User: My target is a leucine-rich repeat-containing C10orf11-like protein from oysters (Ostreidae), possibly a single domain of it.

Target sequence: MKTLAGFGQYSRRARYEGGDLRFLLDFPQLTCLVLDHNSIESHVKIAAAPNLQTLWVNHNKIKNLGLFISTLCKSCPNLKYLSMMNNEAAPSYFNGGTYQQYADYRHFVIAHFPKLEMLDDKKIEDSERSEAKRIYGRKAIPRNVTATRSILESTKP

Starting minibinder: MKMIFITQLGDDETVVIELEPSGSPEDIIEVLEEKIEEVKEASDRLKGILDSLRRAVRLYRELARE

Backbone model:
Amino acid sequence: MKTLAGFGQYSRRARYEGGDLRFLLDFPQLTCLVLDHNSIESHVKIAAAPNLQTLWVNHNKIKNLGLFISTLCKSCPNLKYLSMMNNEAAPSYFNGGTYQQYADYRHFVIAHFPKLEMLDDKKIEDSERSEAKRIYGRKAIPRNVTATRSILESTKP
Amino acid sequence: MKMIFITQLGDDETVVIELEPSGSPEDIIEVLEEKIEEVKEASDRLKGILDSLRRAVRLYRELARE
């Protein structure tokens, strides 16, 4: 291993400018990206990375789950492995979150990534994916029936 | 397969590790284990530099007392 000083043979230049991930345009074949401990915030700009399967952003400063996940799922739709532990946006036992908040968080993320297999070092169970679909998926609504669908969309913000 | 690890070592210093391991999970593990050993050696050197900085502070504190 060499740090940035060892650019020649074993590392490729990456122009990471804290707070955005536009450098991903330079790596269309990238499949695994680890950005733990990088002070990334919820508003981060993320260039399209369709081949990215693994993203770790543990120990960052992501506070707004909805904003981050909406950006990420558009730019990285084929993620299989995501880890974002130790961010305010990811409630857990270790940051004072309840089990219900933790479960709600997992269902929300799962609903946005159809190919996700693991979140925060825990495999995604079929039951979790079914529940995410029930909470965040659109129900087929007969045209002659009232707006029962809105009940499913009125979960927590 | 291409893998990139990025972390910051302060305001203006960024560490980038780029790996292109081939194929099998076993091959990927071998590459990662070699990199782990290299990173451990670099970490030990940084700890040594930290100790040297602490000694330098002590020296200049003594010089400032005159």

How does the binder sit?

Advisor: All structures and binding effects here are computed, and none is measured. The binder's first strand pairs with the target strand around Cys32 to Val34, through backbone hydrogen bonds from binder Lys2, Ile4 and Ile6. Their side chains rest on a hydrophobic patch that includes target Phe23, Phe27, Leu30, Leu33 and Leu35. Binder Met3 and Phe5 cover target Cys32 and Val34.

User: The first candidate makes the binder mutations Thr7Gln, Gln8Arg and Ile49Leu. Thr7 grazes target Asp36 to Asn38, Gln8's backbone bonds to target Asn38, and Ile49 has no steady contact. In which direction do they push binding?

Advisor: Nowhere; predicted binding stays put. Gln7 bonds to the target's His37 backbone, Arg8 adds packing on target Tyr16, and Leu49 makes no lasting contact. The additions at the strand's end seem to count for little, and the start remains the running best.

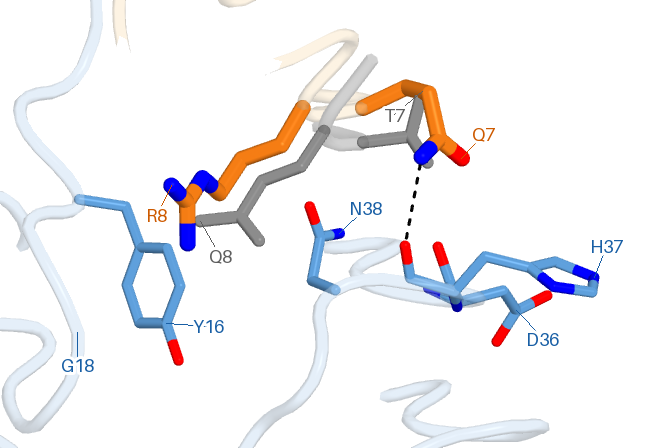
Gln8Arg and Thr7Gln near target Tyr16 and Asp36 to Asn38, with old side chains gray, new ones orange and target residues blue. Throughout, dashed lines are the polar contacts of just the one model drawn; the description keeps to bonds found in a majority of the models.

User: How does Thr7His alone, replacing that lightly touching threonine, affect recognition of the target?

Advisor: Predicted recognition is essentially the same. His7 bonds to the target's Asp36 backbone and lies against target His37, while binder Val15 meets target Leu4. Position 7 appears tolerant of larger polar residues.

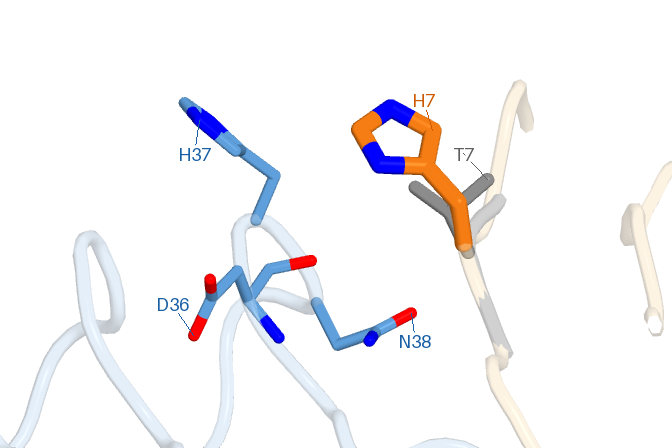
Thr7His beside target Asp36, His37 and Asn38.

User: Does Gln8Arg alone, at the residue bonded to target Asn38, reduce affinity?

Advisor: No, predicted affinity seems steady. The pose shifts and binder Leu9 reaches target Leu4, but the Asn38 bond survives, presumably because it uses the binder's backbone.

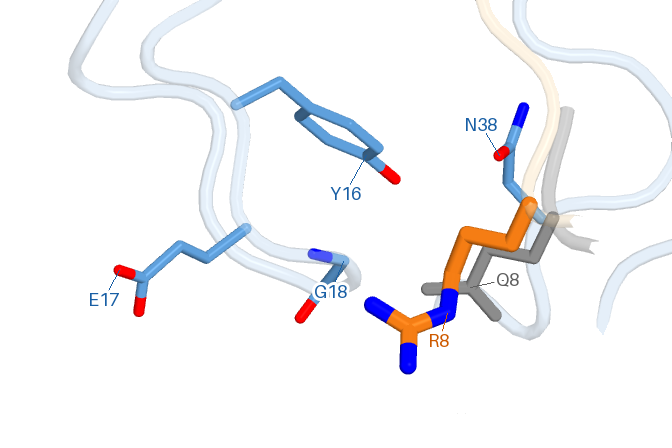
Gln8Arg near target Tyr16, Glu17 and Asn38.

User: Label Gln8Glu, Asp12Gly and Gly48Asp together as gain, loss or neutral. Of the old residues, only Gln8 holds the target, at Asn38.

Advisor: Neutral, as predicted. In a shifted pose, Glu8 keeps that bond and packs against target Tyr16 and Asn38, while the other two stay uninvolved. Position 8 apparently accepts either charge.

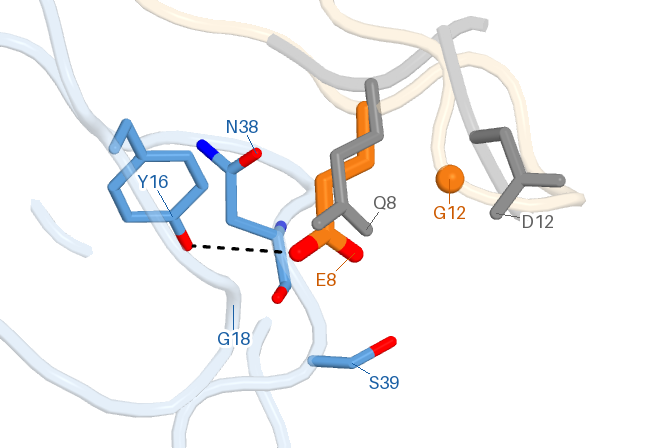
Gln8Glu and Asp12Gly, with target Tyr16, Asn38 and Ser39.

User: Next come Lys2Asn, Met3Phe and Glu18Arg. Lys2 pairs with the target strand and rests on its Phe27 and Leu30, Met3 covers its Cys32, and Glu18 brushes its Tyr10 and Phe27. Which way does binding go?

Advisor: Downward in the prediction, with no reliable placement. Asparagine lacks lysine's long hydrocarbon stem, which may matter on this patch, but any of the three could be responsible.

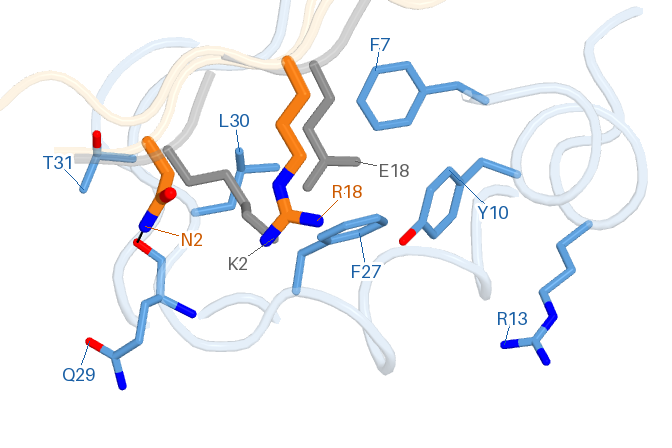
Lys2Asn and Glu18Arg near target Tyr10, Phe27 and Leu30.

User: Help me understand Lys2Gln, Ile4Trp and Ile6Phe. All three old residues pair with the target strand and lie on its hydrophobic patch.

Advisor: Predicted recognition suffers, and the binder's position becomes uncertain. Large aromatic rings may not fit where the isoleucines do while the backbones stay paired, though Gln2 could also contribute.

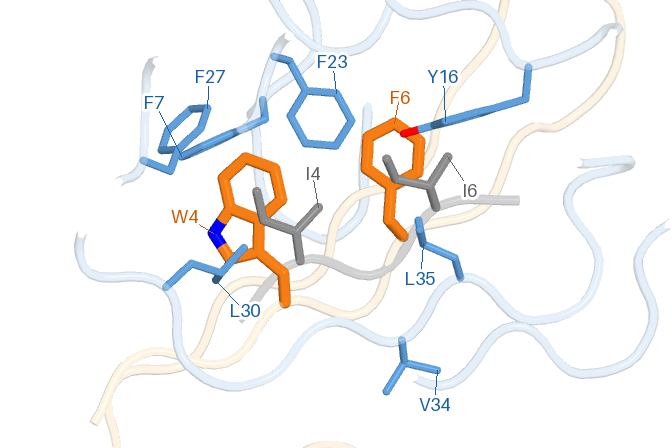
Ile6Phe and Ile4Trp among target Phe23, Phe27, Leu30 and Leu35.

User: Do Phe5Lys, Val15Arg and Glu18Arg reduce affinity? Phe5 covers target Val34, Val15 has no steady partner, and Glu18 only skims the target.

Advisor: Yes, predicted affinity decreases, and no dependable pose emerges. Replacing the hydrophobic cover on Val34 with a charge is one plausible cause, and the added arginines are another.

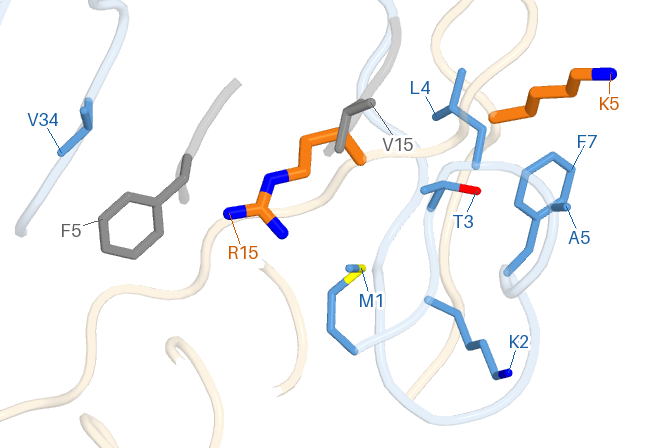
Val15Arg and Phe5Lys laid onto the earlier pose, near target Leu4, Phe7 and Val34.

User: Gain, loss or neutral for Thr14Asn, Lys35Asp and Glu38Leu? Thr14 in the second strand and Lys35 in the first helix lack steady contacts, and Glu38 grazes target Lys2.

Advisor: A predicted loss, without a trustworthy pose. The old contacts don't explain it. Asparagine favors strands less than threonine does, and aspartate favors helices less than lysine, so the binder's own fold may suffer.

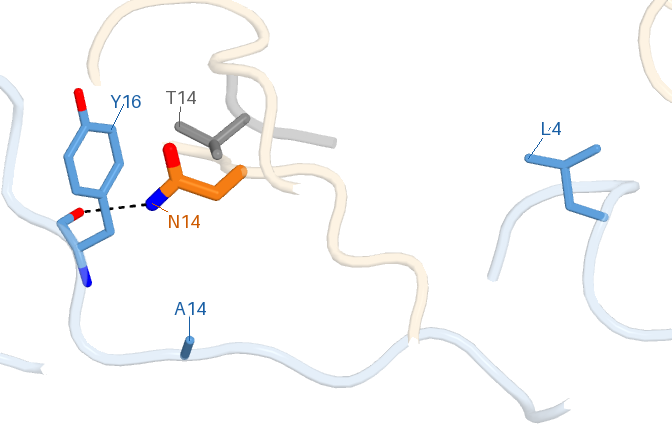
Thr14Asn near target Leu4, Ala14 and Tyr16.

User: Val39 in the first helix has no steady target contact. In which direction does Val39Ser push binding?

Advisor: Sharply upward in the prediction, making this the running best. Ser39 has no partner either, but the pose shifts. Binder Thr7 and Arg45 bond to the target backbone at Asp36 and His37, and binder Met3 reaches target Val34, while binder Lys2 loses its strand pairing. The effect looks indirect, and its cause is unclear.

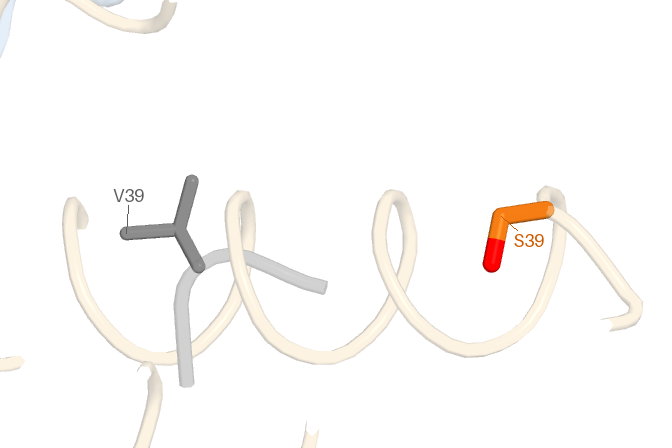
Val39Ser with the old binder laid onto the new pose, and no target residue close enough to draw.

User: Building on that, what do Lys2Leu and Glu62Tyr do for recognition? Lys2 now rests on target Leu30, and Glu62 in the second helix has no steady contact.

Advisor: Predicted recognition improves, and both mutations join the running best. Leu2 stays on Leu30, and Tyr62 finds no lasting partner. As the pose shifts, binder Arg55 forms a salt bridge with target Asp121 and binder Ala56 leaves target Val34. The bridge may help, but neither mutation can be credited alone.

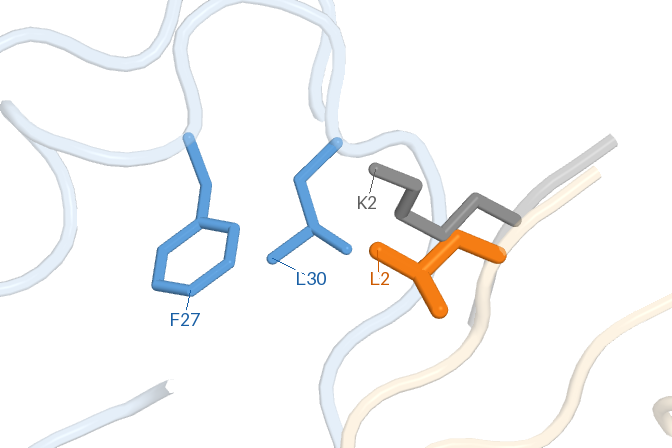
Lys2Leu beside target Phe27 and Leu30.

User: Do Ile6Phe, Ser24Thr and Ser52Asp reduce affinity? Ile6 packs against target Tyr16, Phe23 and Leu35, Ser24 is a loop residue without steady contact, and Ser52 hydrogen-bonds to target Asp36.

Advisor: Yes, predicted affinity falls steeply, and the placement is unreliable. Asp52 could repel target Asp36, and Phe6 may again be too bulky.

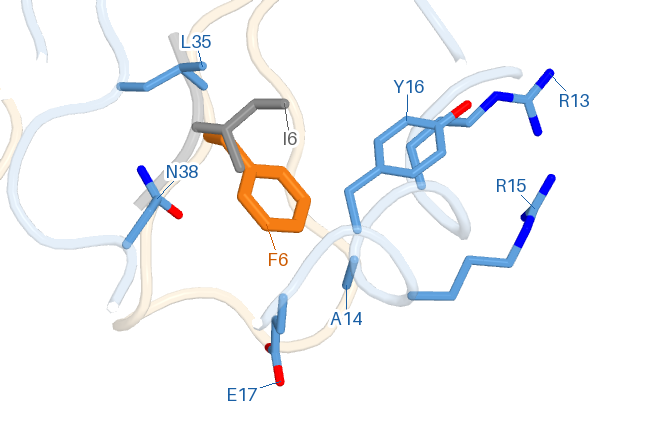
Ile6Phe near target Tyr16, Leu35 and Asn38.

User: How would you label Ile4Met, Glu13Gln and Arg55Val? Ile4 sits among target Ala14, Phe27, Leu30 and Leu33, Glu13 brushes target Lys2, and Arg55 lies on target Trp56 and bridges to Asp121.

Advisor: A large predicted loss, with no convincing pose. Valine cannot make the salt bridge, and flexible methionine may fill the patch less well than branched isoleucine. Their shares can't be separated.

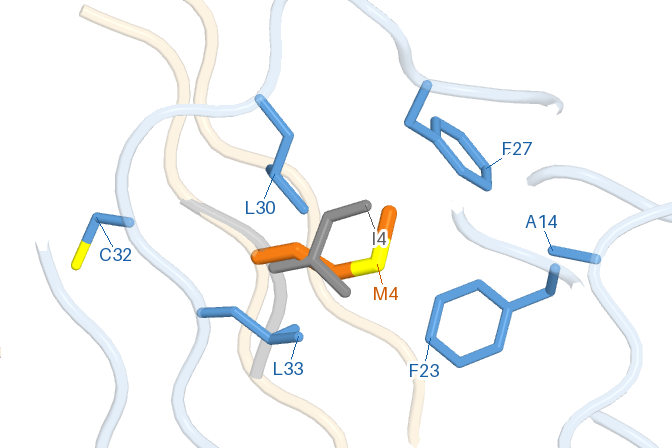
Ile4Met among target Ala14, Phe27, Leu30 and Leu33.

User: Where do Ser39Val and Gly48Asp push binding? Ser39 has no steady contact, and Gly48 just reaches target His37.

Advisor: Nowhere much, by the prediction, so neither is kept. Asp48 packs against His37 and the pose shifts. Binder Leu2 pairs with the target strand, while binder Thr7, Arg45 and Ile49 lose their holds around target Asp36 and His37. This looks like an even trade, and serine is apparently not essential at 39.

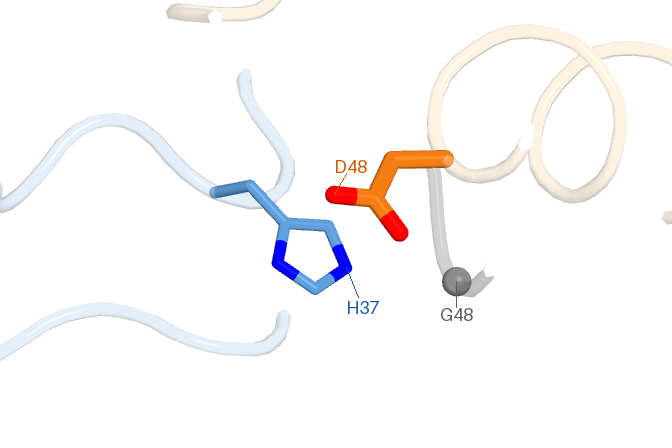
Gly48Asp beside target His37.

User: What about recognition with Ile4Ala, Ile49Ala and Arg55Tyr? Ile4 fills the hydrophobic patch, Ile49 leans on target His37, and Arg55 holds target Trp56 and Asp121.

Advisor: Predicted recognition suffers badly, leaving the pose in doubt. The alanines remove hydrophobic bulk and tyrosine lacks the positive charge, so several supports probably go at once.

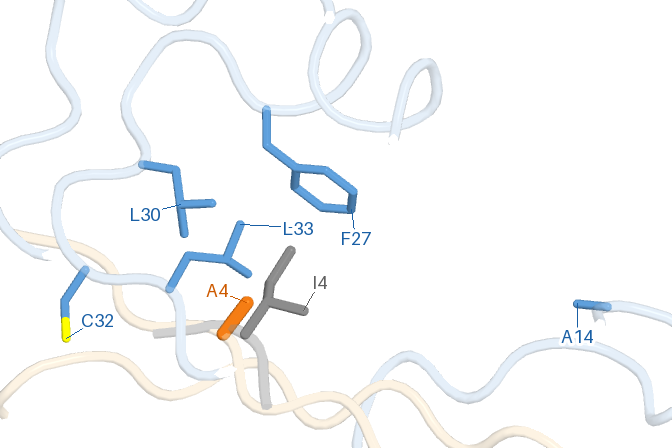
Ile4Ala among target Ala14, Phe27, Leu30 and Leu33.

User: Arg45, in a binder loop, bonds to the backbone of target His37. Does Arg45Ala reduce affinity?

Advisor: Yes, predicted affinity decreases. Ala45 loses touch with the target, and binder Ala56 returning to target Val34 doesn't compensate. Since this mutation comes alone, arginine's long reach and hydrogen bond probably matter in this pose.

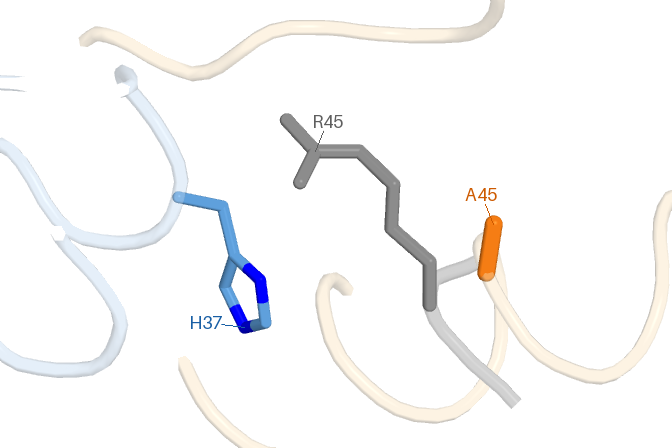
Arg45Ala beside target His37.

User: Gain, loss or neutral for Val15Lys, Leu19Tyr and Val31Gln? Both valines touch target Leu4, and Leu19 has no steady contact.

Advisor: A large predicted loss, with no credible placement. Polar replacements probably suit Leu4 poorly, and these changes could also disturb the binder's core.

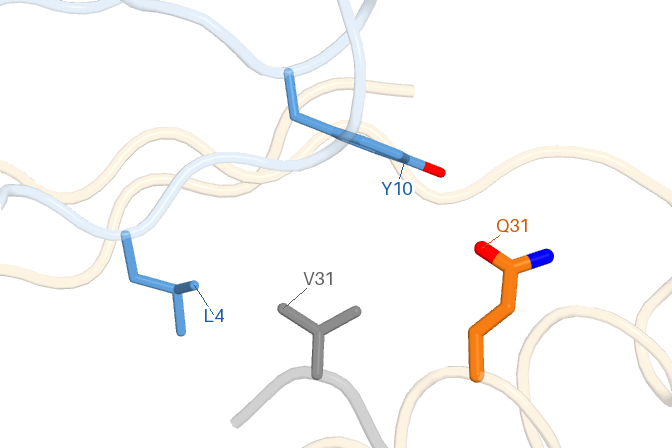
Val31Gln laid onto the earlier pose, near target Leu4 and Tyr10.

User: Which way do Ser39Val, Leu46Tyr and Leu50Val push binding? None of the old residues steadily touches the target.

Advisor: Strongly upward in the prediction, and all three enter the running best. In a shifted pose, Val39 and Tyr46 both pack against target Phe7, while Val50 has no steady contact. Binder Leu2 pairs with the target strand and binder Met1 meets target Thr31, as binder Thr7, Arg45 and Ile49 lose their holds around target Asp36 and His37. A hydrophobic seat for Phe7 may be the benefit. Val39 made no such contact earlier, so it seems to need its new neighbors.

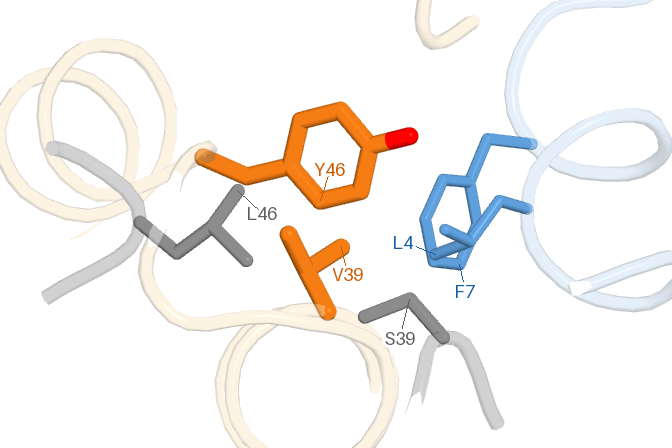
Leu46Tyr and Ser39Val near target Leu4 and Phe7, with the old binder laid onto the new pose.

User: How do Leu2Lys, Gln8Lys and Thr14Val affect recognition? Leu2 rests on target Phe27 and Leu30, Gln8 bonds to target His37, Asn38 and Ser39, and Thr14 skims target Tyr10.

Advisor: Predicted recognition looks about the same, so the running best stands. Lys2 keeps the packing, probably through its hydrocarbon stem. Lys8 retains the backbone bonds but loses Ser39, Val14 meets target Ala14 and Tyr16, and binder Met1 leaves target Thr31. These small changes may cancel.

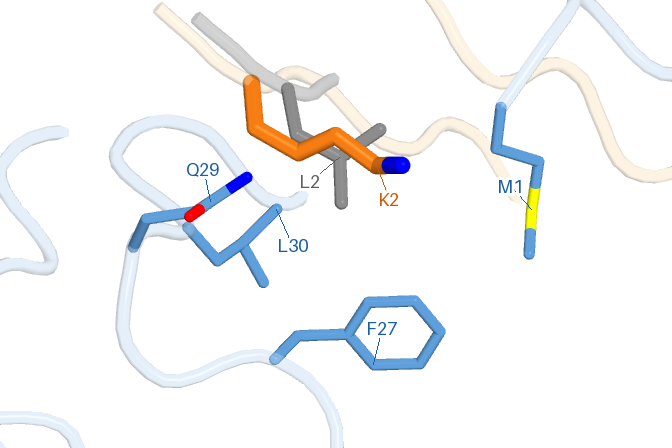
Leu2Lys near target Phe27 and Leu30.

User: Do Gly10Asp, Thr14Ile and Gly48Asp reduce affinity? Neither glycine has a steady contact, and Thr14 only grazes target Tyr10.

Advisor: No, predicted affinity increases, and all three are kept. Ile14 packs against target Met1 and Thr3 and forms backbone bonds with target Lys2 and Leu4. Binder Asp12 and Val16 also bond to that stretch of backbone. Asp48 rests on target His37, and Asp10 has no steady partner. Strand-favoring isoleucine may help pair the binder's second strand with the target's N-terminus, though it is never tried alone.

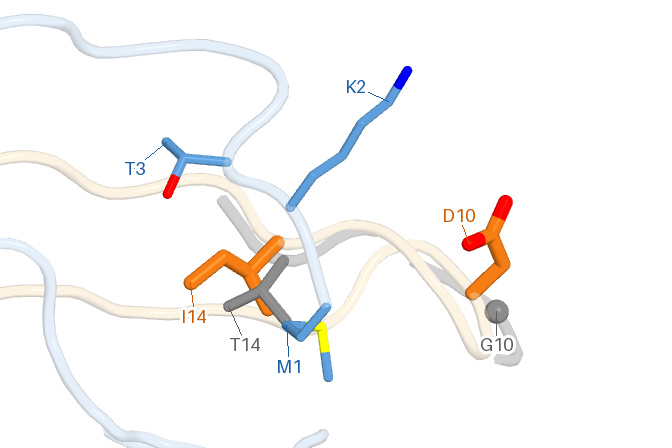
Thr14Ile and Gly10Asp beside target Met1, Lys2 and Thr3.

User: Which design is best overall, and what does this target want?

Advisor: That last candidate is best, with a confidently modelled interface and far better predicted binding than the start. It carries Lys2Leu, Gly10Asp, Thr14Ile, Leu46Tyr, Gly48Asp, Leu50Val and Glu62Tyr, with valine restored at 39.

Final sequence: MLMIFITQLDDDEIVVIELEPSGSPEDIIEVLEEKIEEVKEASDRYKDIVDSLRRAVRLYRYLARE

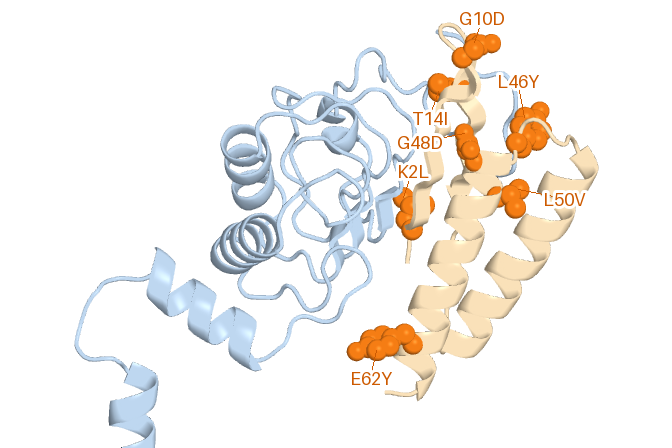
The final complex, with the target pale blue, the binder pale orange and side chains that differ from the start as orange spheres.

The predictions favor a first strand paired with target Thr31 to Val34, with leucine or lysine at binder position 2, isoleucines at 4 and 6, and hydrophobic Met3 and Phe5. Binder positions 7 and 8 tolerate varied polar residues.

They also favor gripping the target's N-terminus with a second strand bearing Ile14 and Val15, while binder Val39 and Tyr46 cradle target Phe7. Along the second helix, binder Ser52 supplies a hydroxyl to target Asp36, Arg55 supplies a positive charge to target Asp121, and Leu59, Tyr62 and Leu63 cover a surface formed by target Trp56, Tyr81 and Met118.

The predictions disfavor resizing binder Ile4 or Ile6, putting charged or polar residues at 5, 15 or 31, placing an acid at 52, and removing Arg55, though all these warnings come from combined mutations. Binder Arg45 is worth keeping in poses where it reaches target His37.